The binder covers a surface of strands and loops on a bacterial PemK/MazF family toxin from a type II toxin-antitoxin system. The strands present both aliphatic and basic side chains, while the loops contribute one polar and one hydrophobic stretch. All structures and binding outcomes described here are computed rather than measured.

Target sequence: MAAPAFGTIILVPFPFTDQSAARQRPAVVVSSSAYHRARQDLILMPVTSQLRVNAFGDLLVQDWQAARLLMPSAVKPVLATLAQSLVIKPLGALSPRDQAALKALIPQLLG

Starting minibinder, 84 residues: SLLAEVQGHLAEIRRLLRRVKREGPSAELIEAIRSRSAELRRAFQRMVAASGVVSPNQERNDQIHAQILYIDHLLDLMEEALAQ

Computed backbone of the complex, before any changes:
């Protein structure tokens, strides 16, 4: 399966380590295409319904309906890796403006 | 309660999905699942709206959200299988 691109929302096993748990969580791909060509994993940030005021590093998804989410959501500033083979299903993608906001956020999280 | 309504819709969809596993997909089963999924989405959105911005049940809501999105994926797959 071709690796999902940056900004793709995928359904992954919760807590990112055990497909057998039958628990699932949406997450956003933040790794680049160059990373995917060179590696066997993805770098992800989880999506949550927790909308926190003034929480550093949270990205509110402006266009959550266009991303095929069912409720107002945020991307949490938590990074995890997952083998590309463990991706359950691509769900949708962040809109262009939400992708731009995510790209702007990442250098602020990682130094 | 709204949670009980959501859980009831999920239980019925799971029962219907077990029938799909035993019998294969059919237009009747797909429509039953789709109809119940529409009810589930509405009940879930009402439940989430009633919880406000901060909810002590955020992990539960995130899990139900993921289950609804997965049901949509399964419906797409079943429709593709019937179209072939």
């Amino acid at each position: 399966m071709a690796a999902p691109a940056f900004g793709t929302i995928i359904l992954v096993p919760f807590p990112f380590t055990d497909q057998s748990a039958a628990r699932q969580r949406p997450a956003v791909v933040v790794s680049s295409s160059a990373y995917h060509r060179a590696r066997q994993d993805l770098i992800l940030m989880p999506v949550t319904s927790q909308l926190r005021v003034n929480a550093f590093g949270d990205l509110l998804v402006q266009d959550w309906q266009a991303a095929r989410l069912l409720m107002p959501s945020a991307v949490k500033p938590v990074l995890a890796t997952l083998a590309q083979s463990l991706v359950i299903k691509p769900l949708g993608a962040l809109s262009p403006r939400d992708q731009a906001a995510l790209k702007a956020l990442i250098p602020q999280l990682l130094g | 309660s709204l949670l009980a309504e959501v859980q009831g819709h999920l239980a019925e969809i799971r029962r219907l999905l077990r029938r799909v596993k035993r019998e294969g997909p059919s237009a009747e089963l797909i429509e039953a699942i789709r109809s119940r999924s529409a009810e589930l989405r509405r009940a879930f959105q009402r439940m989430v709206a009633a919880s406000g911005v901060v909810s002590p049940n955020q992990e539960r809501n995130d899990q139900i959200h993921a289950q609804i999105l997965y049901i949509d994926h399964l419906l797409d797959l079943m429709e593709e299988a019937l179209a072939q």

The first candidate puts phenylalanine in place of Arg41 in binder helix 2 and threonine in place of His65 in helix 3, and predicted affinity declines from the starting baseline. Originally, both residues touch target Leu70, and His65 also hydrogen-bonds to its backbone and meets target Leu69 and Met71. The candidate cannot be placed reliably, so its contacts offer no explanation.

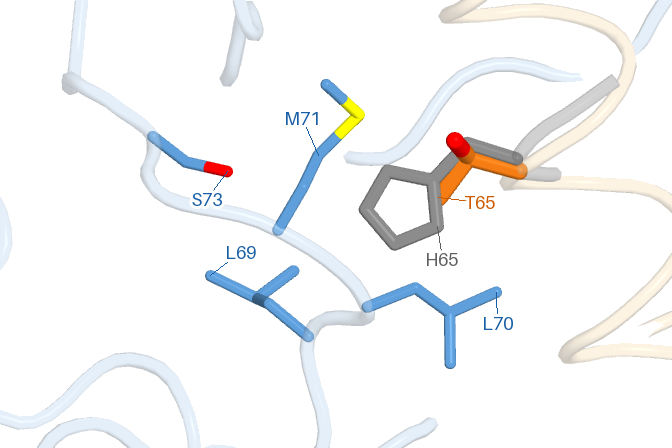
Threonine in place of His65 near target Leu69, Leu70 and Met71, with the old side chain gray, the new one orange and target residues blue. In every panel, a dashed line is a polar contact in that particular model; only those that persist from model to model count as bonds in the text.

With glycine in place of Ala66 in helix 3, modelled binding is greatly improved. Alanine rests against target Gln24, whereas glycine only grazes Gln24 and Leu11. Binder Asp62 gains contact with target Arg25, and binder Leu69 with target Leu11, suggesting that removing the methyl group lets the helix settle closer. This candidate becomes the baseline.

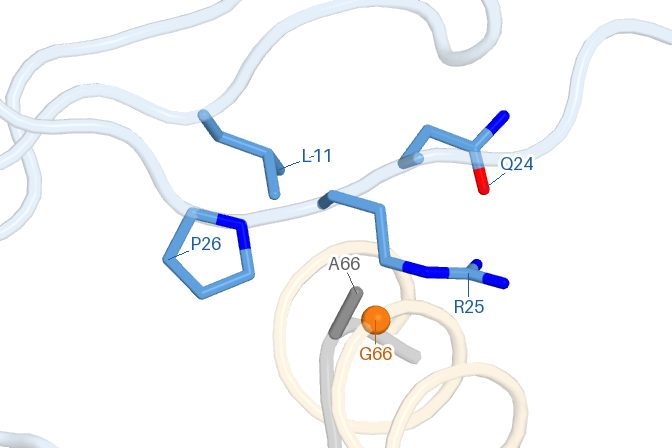
Glycine in place of Ala66, with target Leu11, Gln24, Arg25 and Pro26.

Tryptophan in place of Glu59, together with serine in place of Tyr70, is predicted to lower affinity sharply. In the baseline, these helix 3 residues have different roles: Glu59 forms a salt bridge with target Arg25, and Tyr70 covers target Leu11, Gln24 and Ile88. No dependable arrangement emerges for the candidate, and the two effects cannot be separated.

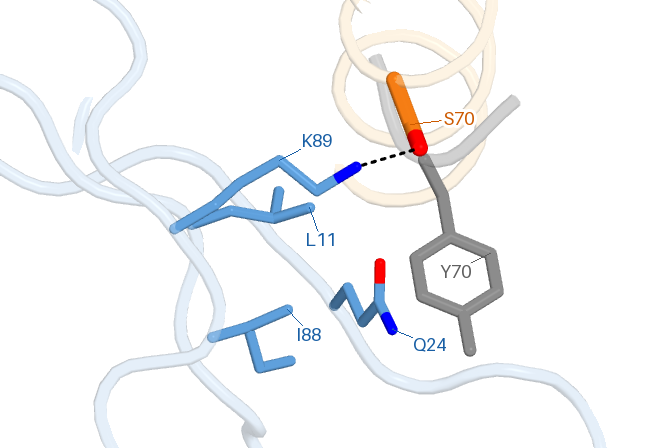
Serine in place of Tyr70, with target Leu11, Gln24, Ile88 and Lys89.

Computed binding with tyrosine in place of Glu59 worsens markedly. The ring meets target Phe14 instead of pairing with Arg25, and the binder shifts. Binder Asp62 picks up a salt bridge to that arginine but loses a hydrogen bond to target Ser49, while binder His65 loses its bond to the target Leu70 backbone. An aromatic group here may pull the helix out of register.

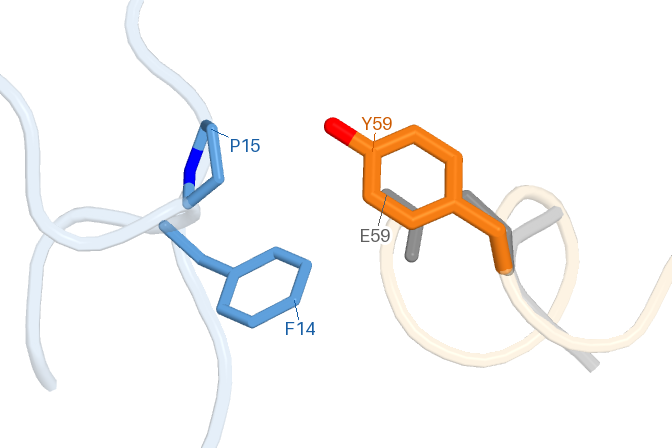
Tyrosine in place of Glu59 near target Phe14 and Pro15, with the baseline superposed on the candidate.

Aspartate in place of Gln63, also in helix 3, makes for a better predicted binder. Glutamine lies against target Arg23, whereas aspartate forms a salt bridge with target Arg25. Binder Glu59 additionally pairs with target Arg23, and binder Phe44 reaches target Leu70. Extra negative charge plausibly suits these two arginines, and the substitution is carried forward.

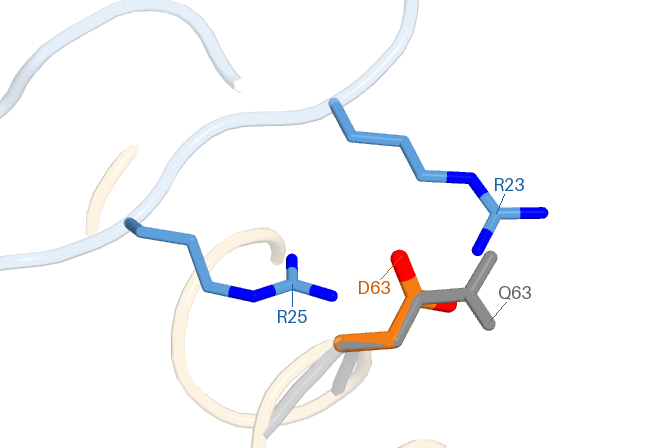
Aspartate in place of Gln63, with target Arg23 and Arg25.

The next candidate takes asparagine in place of Asp62 and glutamate in place of Asp63, and the computed outcome is a steep decline. Like aspartate, Asn62 hydrogen-bonds to target Thr48 and Ser49, although it no longer packs against Thr48. Glu63 keeps the bridge to target Arg25 and touches Arg23, which loses its pairing with binder Glu59. Either the missing charge at 62 or the extra length at 63 could be responsible.

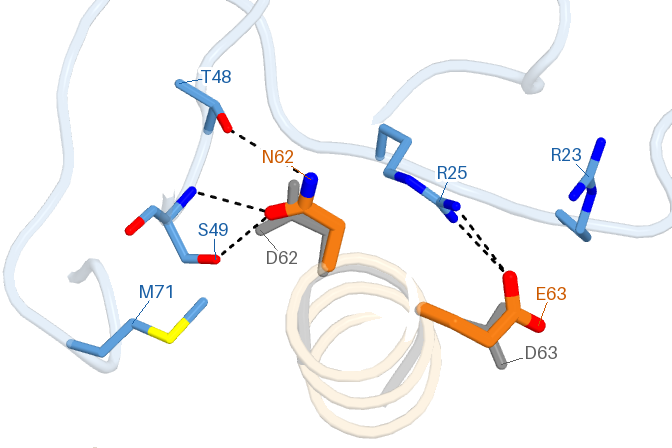
Asparagine in place of Asp62 and glutamate in place of Asp63, with target Arg23, Arg25, Thr48 and Ser49.

For asparagine in place of Tyr70, predicted affinity falls far below the baseline. Of the ring's three target partners, only Gln24 remains in contact. A short polar amide probably cannot replace the broad surface that tyrosine offers to target Leu11 and Ile88.

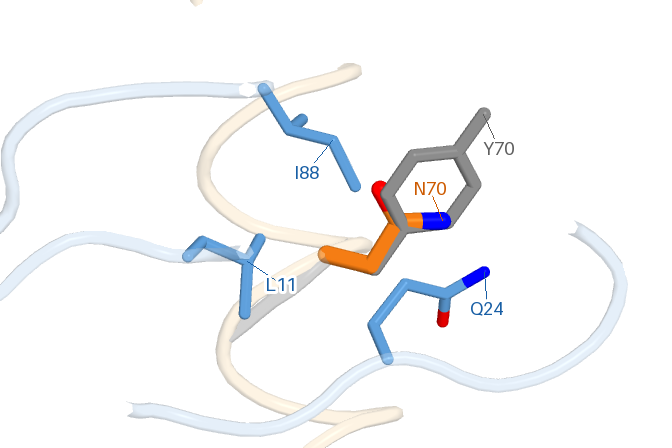
Asparagine in place of Tyr70, with target Leu11, Gln24 and Ile88.

Phenylalanine in place of Tyr70 leaves modelled binding essentially unaltered. The new ring touches the same three target residues, which suggests that the hydroxyl is dispensable. Binder Glu59 loses its salt bridges to target Arg23 and Arg25, so these may also contribute little. The baseline keeps tyrosine.

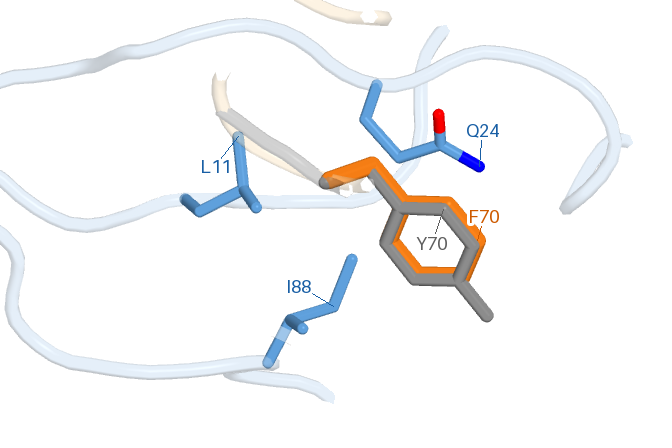
Phenylalanine in place of Tyr70, with target Leu11, Gln24 and Ile88.

According to the prediction, glutamine in place of Asp62 lowers affinity greatly. Glutamine still contacts target Arg25 and hydrogen-bonds to Thr48, but aspartate's bonds to the side chain and backbone of target Ser49 disappear. The binder moves, and its Phe44, Asn61 and His65 each lose a contact with the target's hydrophobic loop. The longer, neutral side chain appears to fit this site poorly.

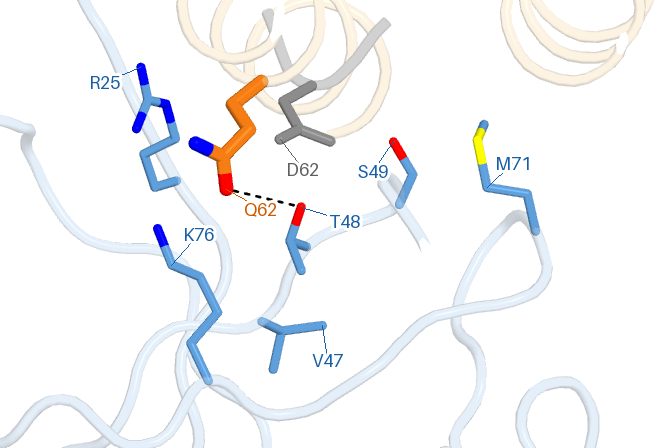
Glutamine in place of Asp62, with target Arg25, Val47, Thr48 and Ser49.

With valine in place of Arg41 and alanine in place of Gln58, predicted binding improves. Valine preserves arginine's contact with target Leu70, although binder Phe44 loses its own. Early in helix 3, Ala58 stays against target Gln50 and adds a hydrogen bond from its backbone to target Ser49. Smaller side chains may allow a closer approach, but neither substitution can be credited alone. Both enter the baseline.

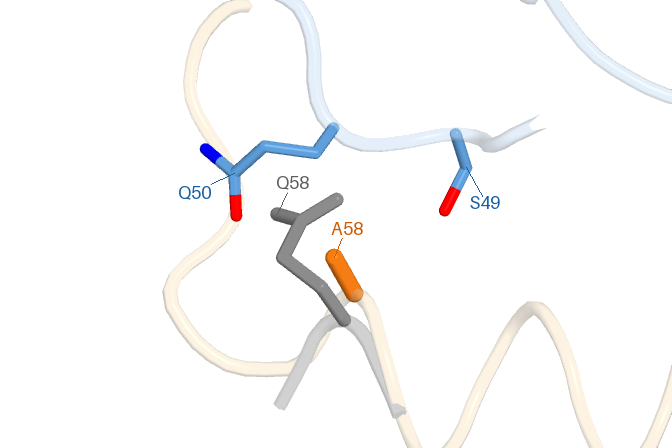
Alanine in place of Gln58, with target Ser49 and Gln50.

Tyrosine in place of Asp62 is expected to make a much worse binder. The ring spreads across target Arg25, Pro26, Val47 and Thr48 but forms none of aspartate's hydrogen bonds. Binder Val41 and Gln45 also disengage from target Leu70. Wider packing seems a poor exchange for a compact, charged hydrogen-bond acceptor.

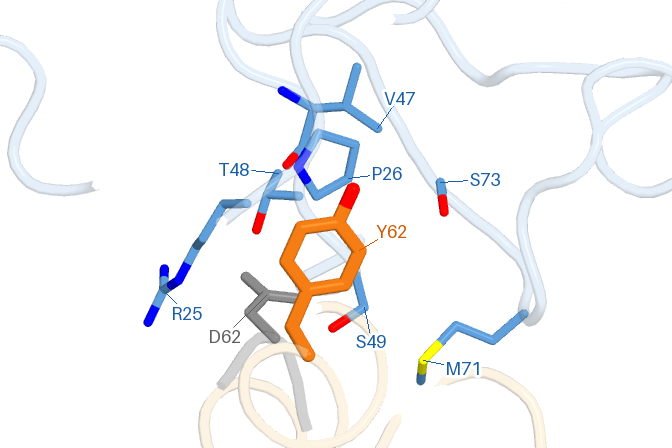
Tyrosine in place of Asp62, with target Arg25, Pro26, Val47, Thr48 and Ser49.

Another candidate carries isoleucine in place of Gln45 and serine in place of Ile68, and the result is a decline in computed binding. In the baseline, Gln45 on helix 2 hydrogen-bonds to the backbone of target Leu70, while Ile68 on helix 3 leans against that leucine. Both replacements merely brush it. New backbone hydrogen bonds from the binder to target Gln50 and Arg25 apparently do not compensate, though each substitution's share is unknown.

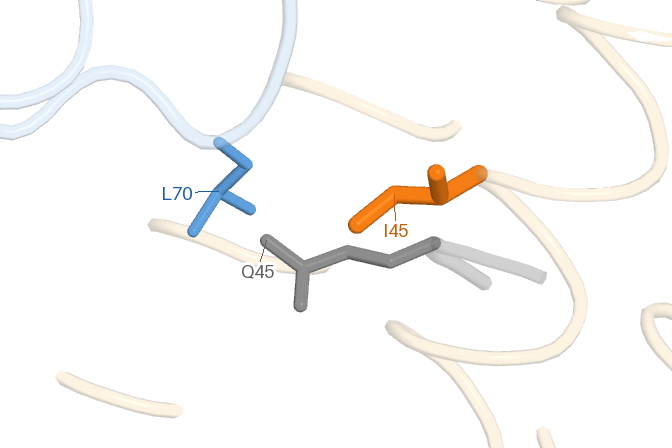
Isoleucine in place of Gln45, with target Leu70.

For leucine in place of Asp62 combined with methionine in place of Ile68, predicted affinity drops steeply. The complex is too uncertain to show what becomes of the baseline contacts with target Thr48, Ser49 and Leu70. Leucine's side chain cannot accept hydrogen bonds, which may explain the loss, but methionine could also contribute.

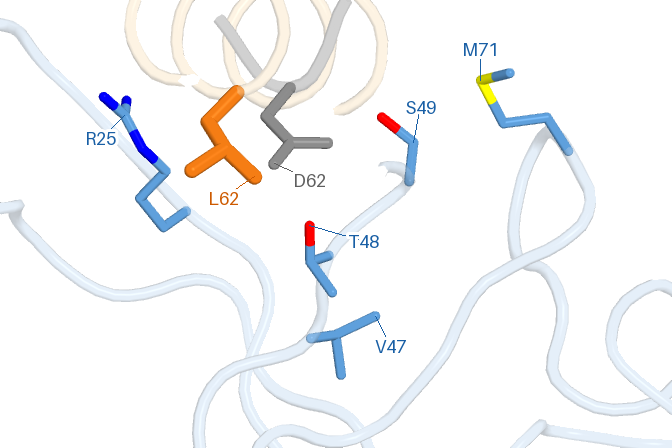
Leucine in place of Asp62, with target Arg25, Val47, Thr48 and Ser49.

Modelled binding is about the same with proline in place of Val53. In this binder loop, valine has no consistent partner and proline only skims target Leu51, so the position probably lies outside the working interface. Valine is retained.

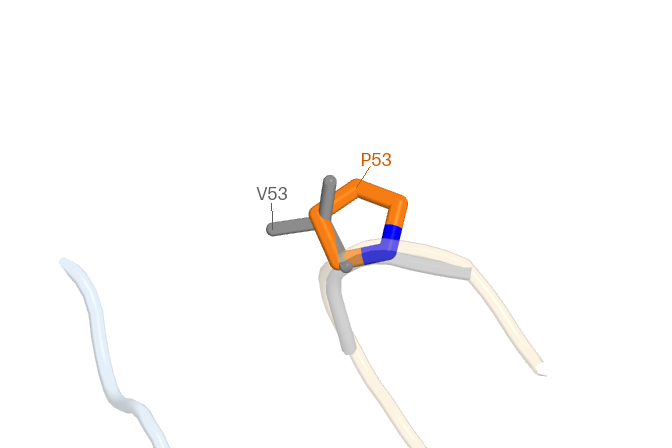
Proline in place of Val53 in the binder.

Tyrosine in place of Gly66 is predicted to lower affinity substantially. Where glycine hardly meets the target, tyrosine presses against target Arg25 and Pro26 and hydrogen-bonds to the Val47 backbone. However, binder Asp62 and Asp63 lose their interactions with target Arg25, and binder His65 leaves target Met71. The ring likely crowds out its neighbors' contacts.

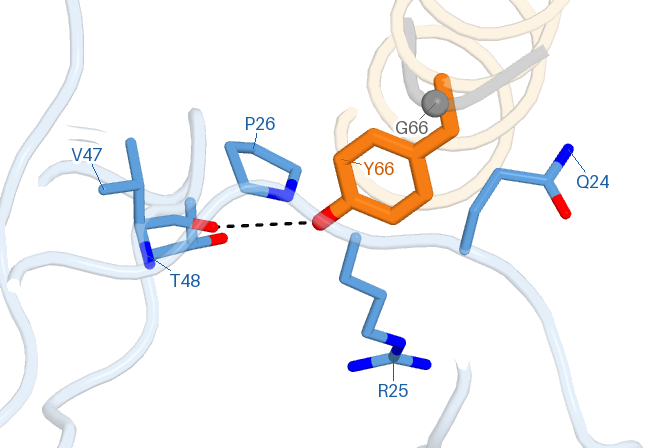
Tyrosine in place of Gly66, with target Gln24, Arg25, Pro26 and Val47.

Computed binding with isoleucine in place of His65 worsens. Histidine spans target Leu69, Leu70 and Met71 and bonds to the Leu70 backbone, whereas isoleucine touches only Met71. Binder Val41, Ala58 and Asn61 each lose an interaction as well. This loop seems to prefer a partner that can both pack and hydrogen-bond.

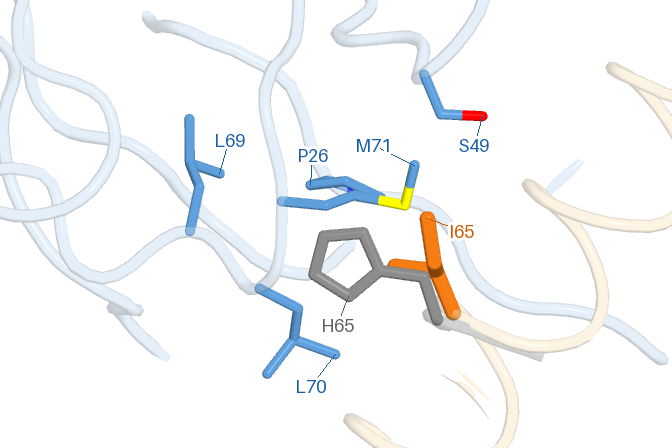
Isoleucine in place of His65, with target Ser49, Leu69, Leu70 and Met71.

The highest-ranked design carries Val41, Ala58, Asp63 and Gly66. It is predicted to bind far better than the starting design, and its interface is modelled with confidence.

Its sequence: SLLAEVQGHLAEIRRLLRRVKREGPSAELIEAIRSRSAELVRAFQRMVAASGVVSPNAERNDDIHGQILYIDHLLDLMEEALAQ

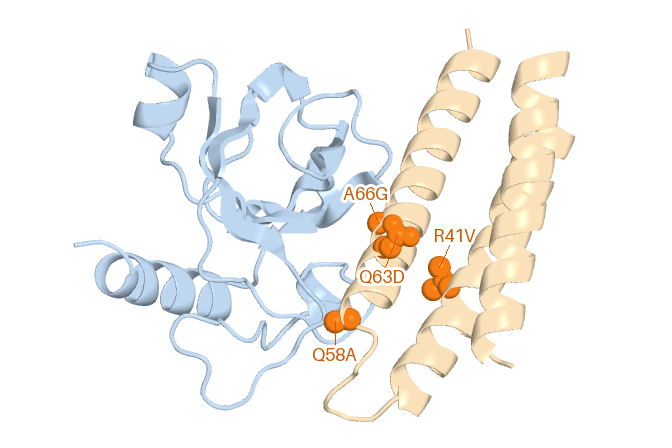
The complete complex, with the target pale blue, the binder pale orange and side chains that differ from the start as orange spheres.

Against this target, the predictions favor an interface carried mainly by binder helix 3. Position 62 calls for aspartate, short and charged, to hydrogen-bond with target Thr48 and Ser49 beside Arg25. A second aspartate at 63 pairs with that arginine, and glycine at 66 appears to leave room for close approach. An aromatic ring at 70, either tyrosine or phenylalanine, covers target Leu11, Gln24 and Ile88. The target loop around Leu70 and Met71 is held by binder His65, with support from Gln45 and Ile68, while valine at 41 and alanine at 58 are favored as a pair. In the binder, the predictions argue against neutral or larger residues at 62, aromatic residues at 59, bulk at 66, small polar residues at 70, and substitutions that give up the hydrogen bonds to the backbone of target Leu70.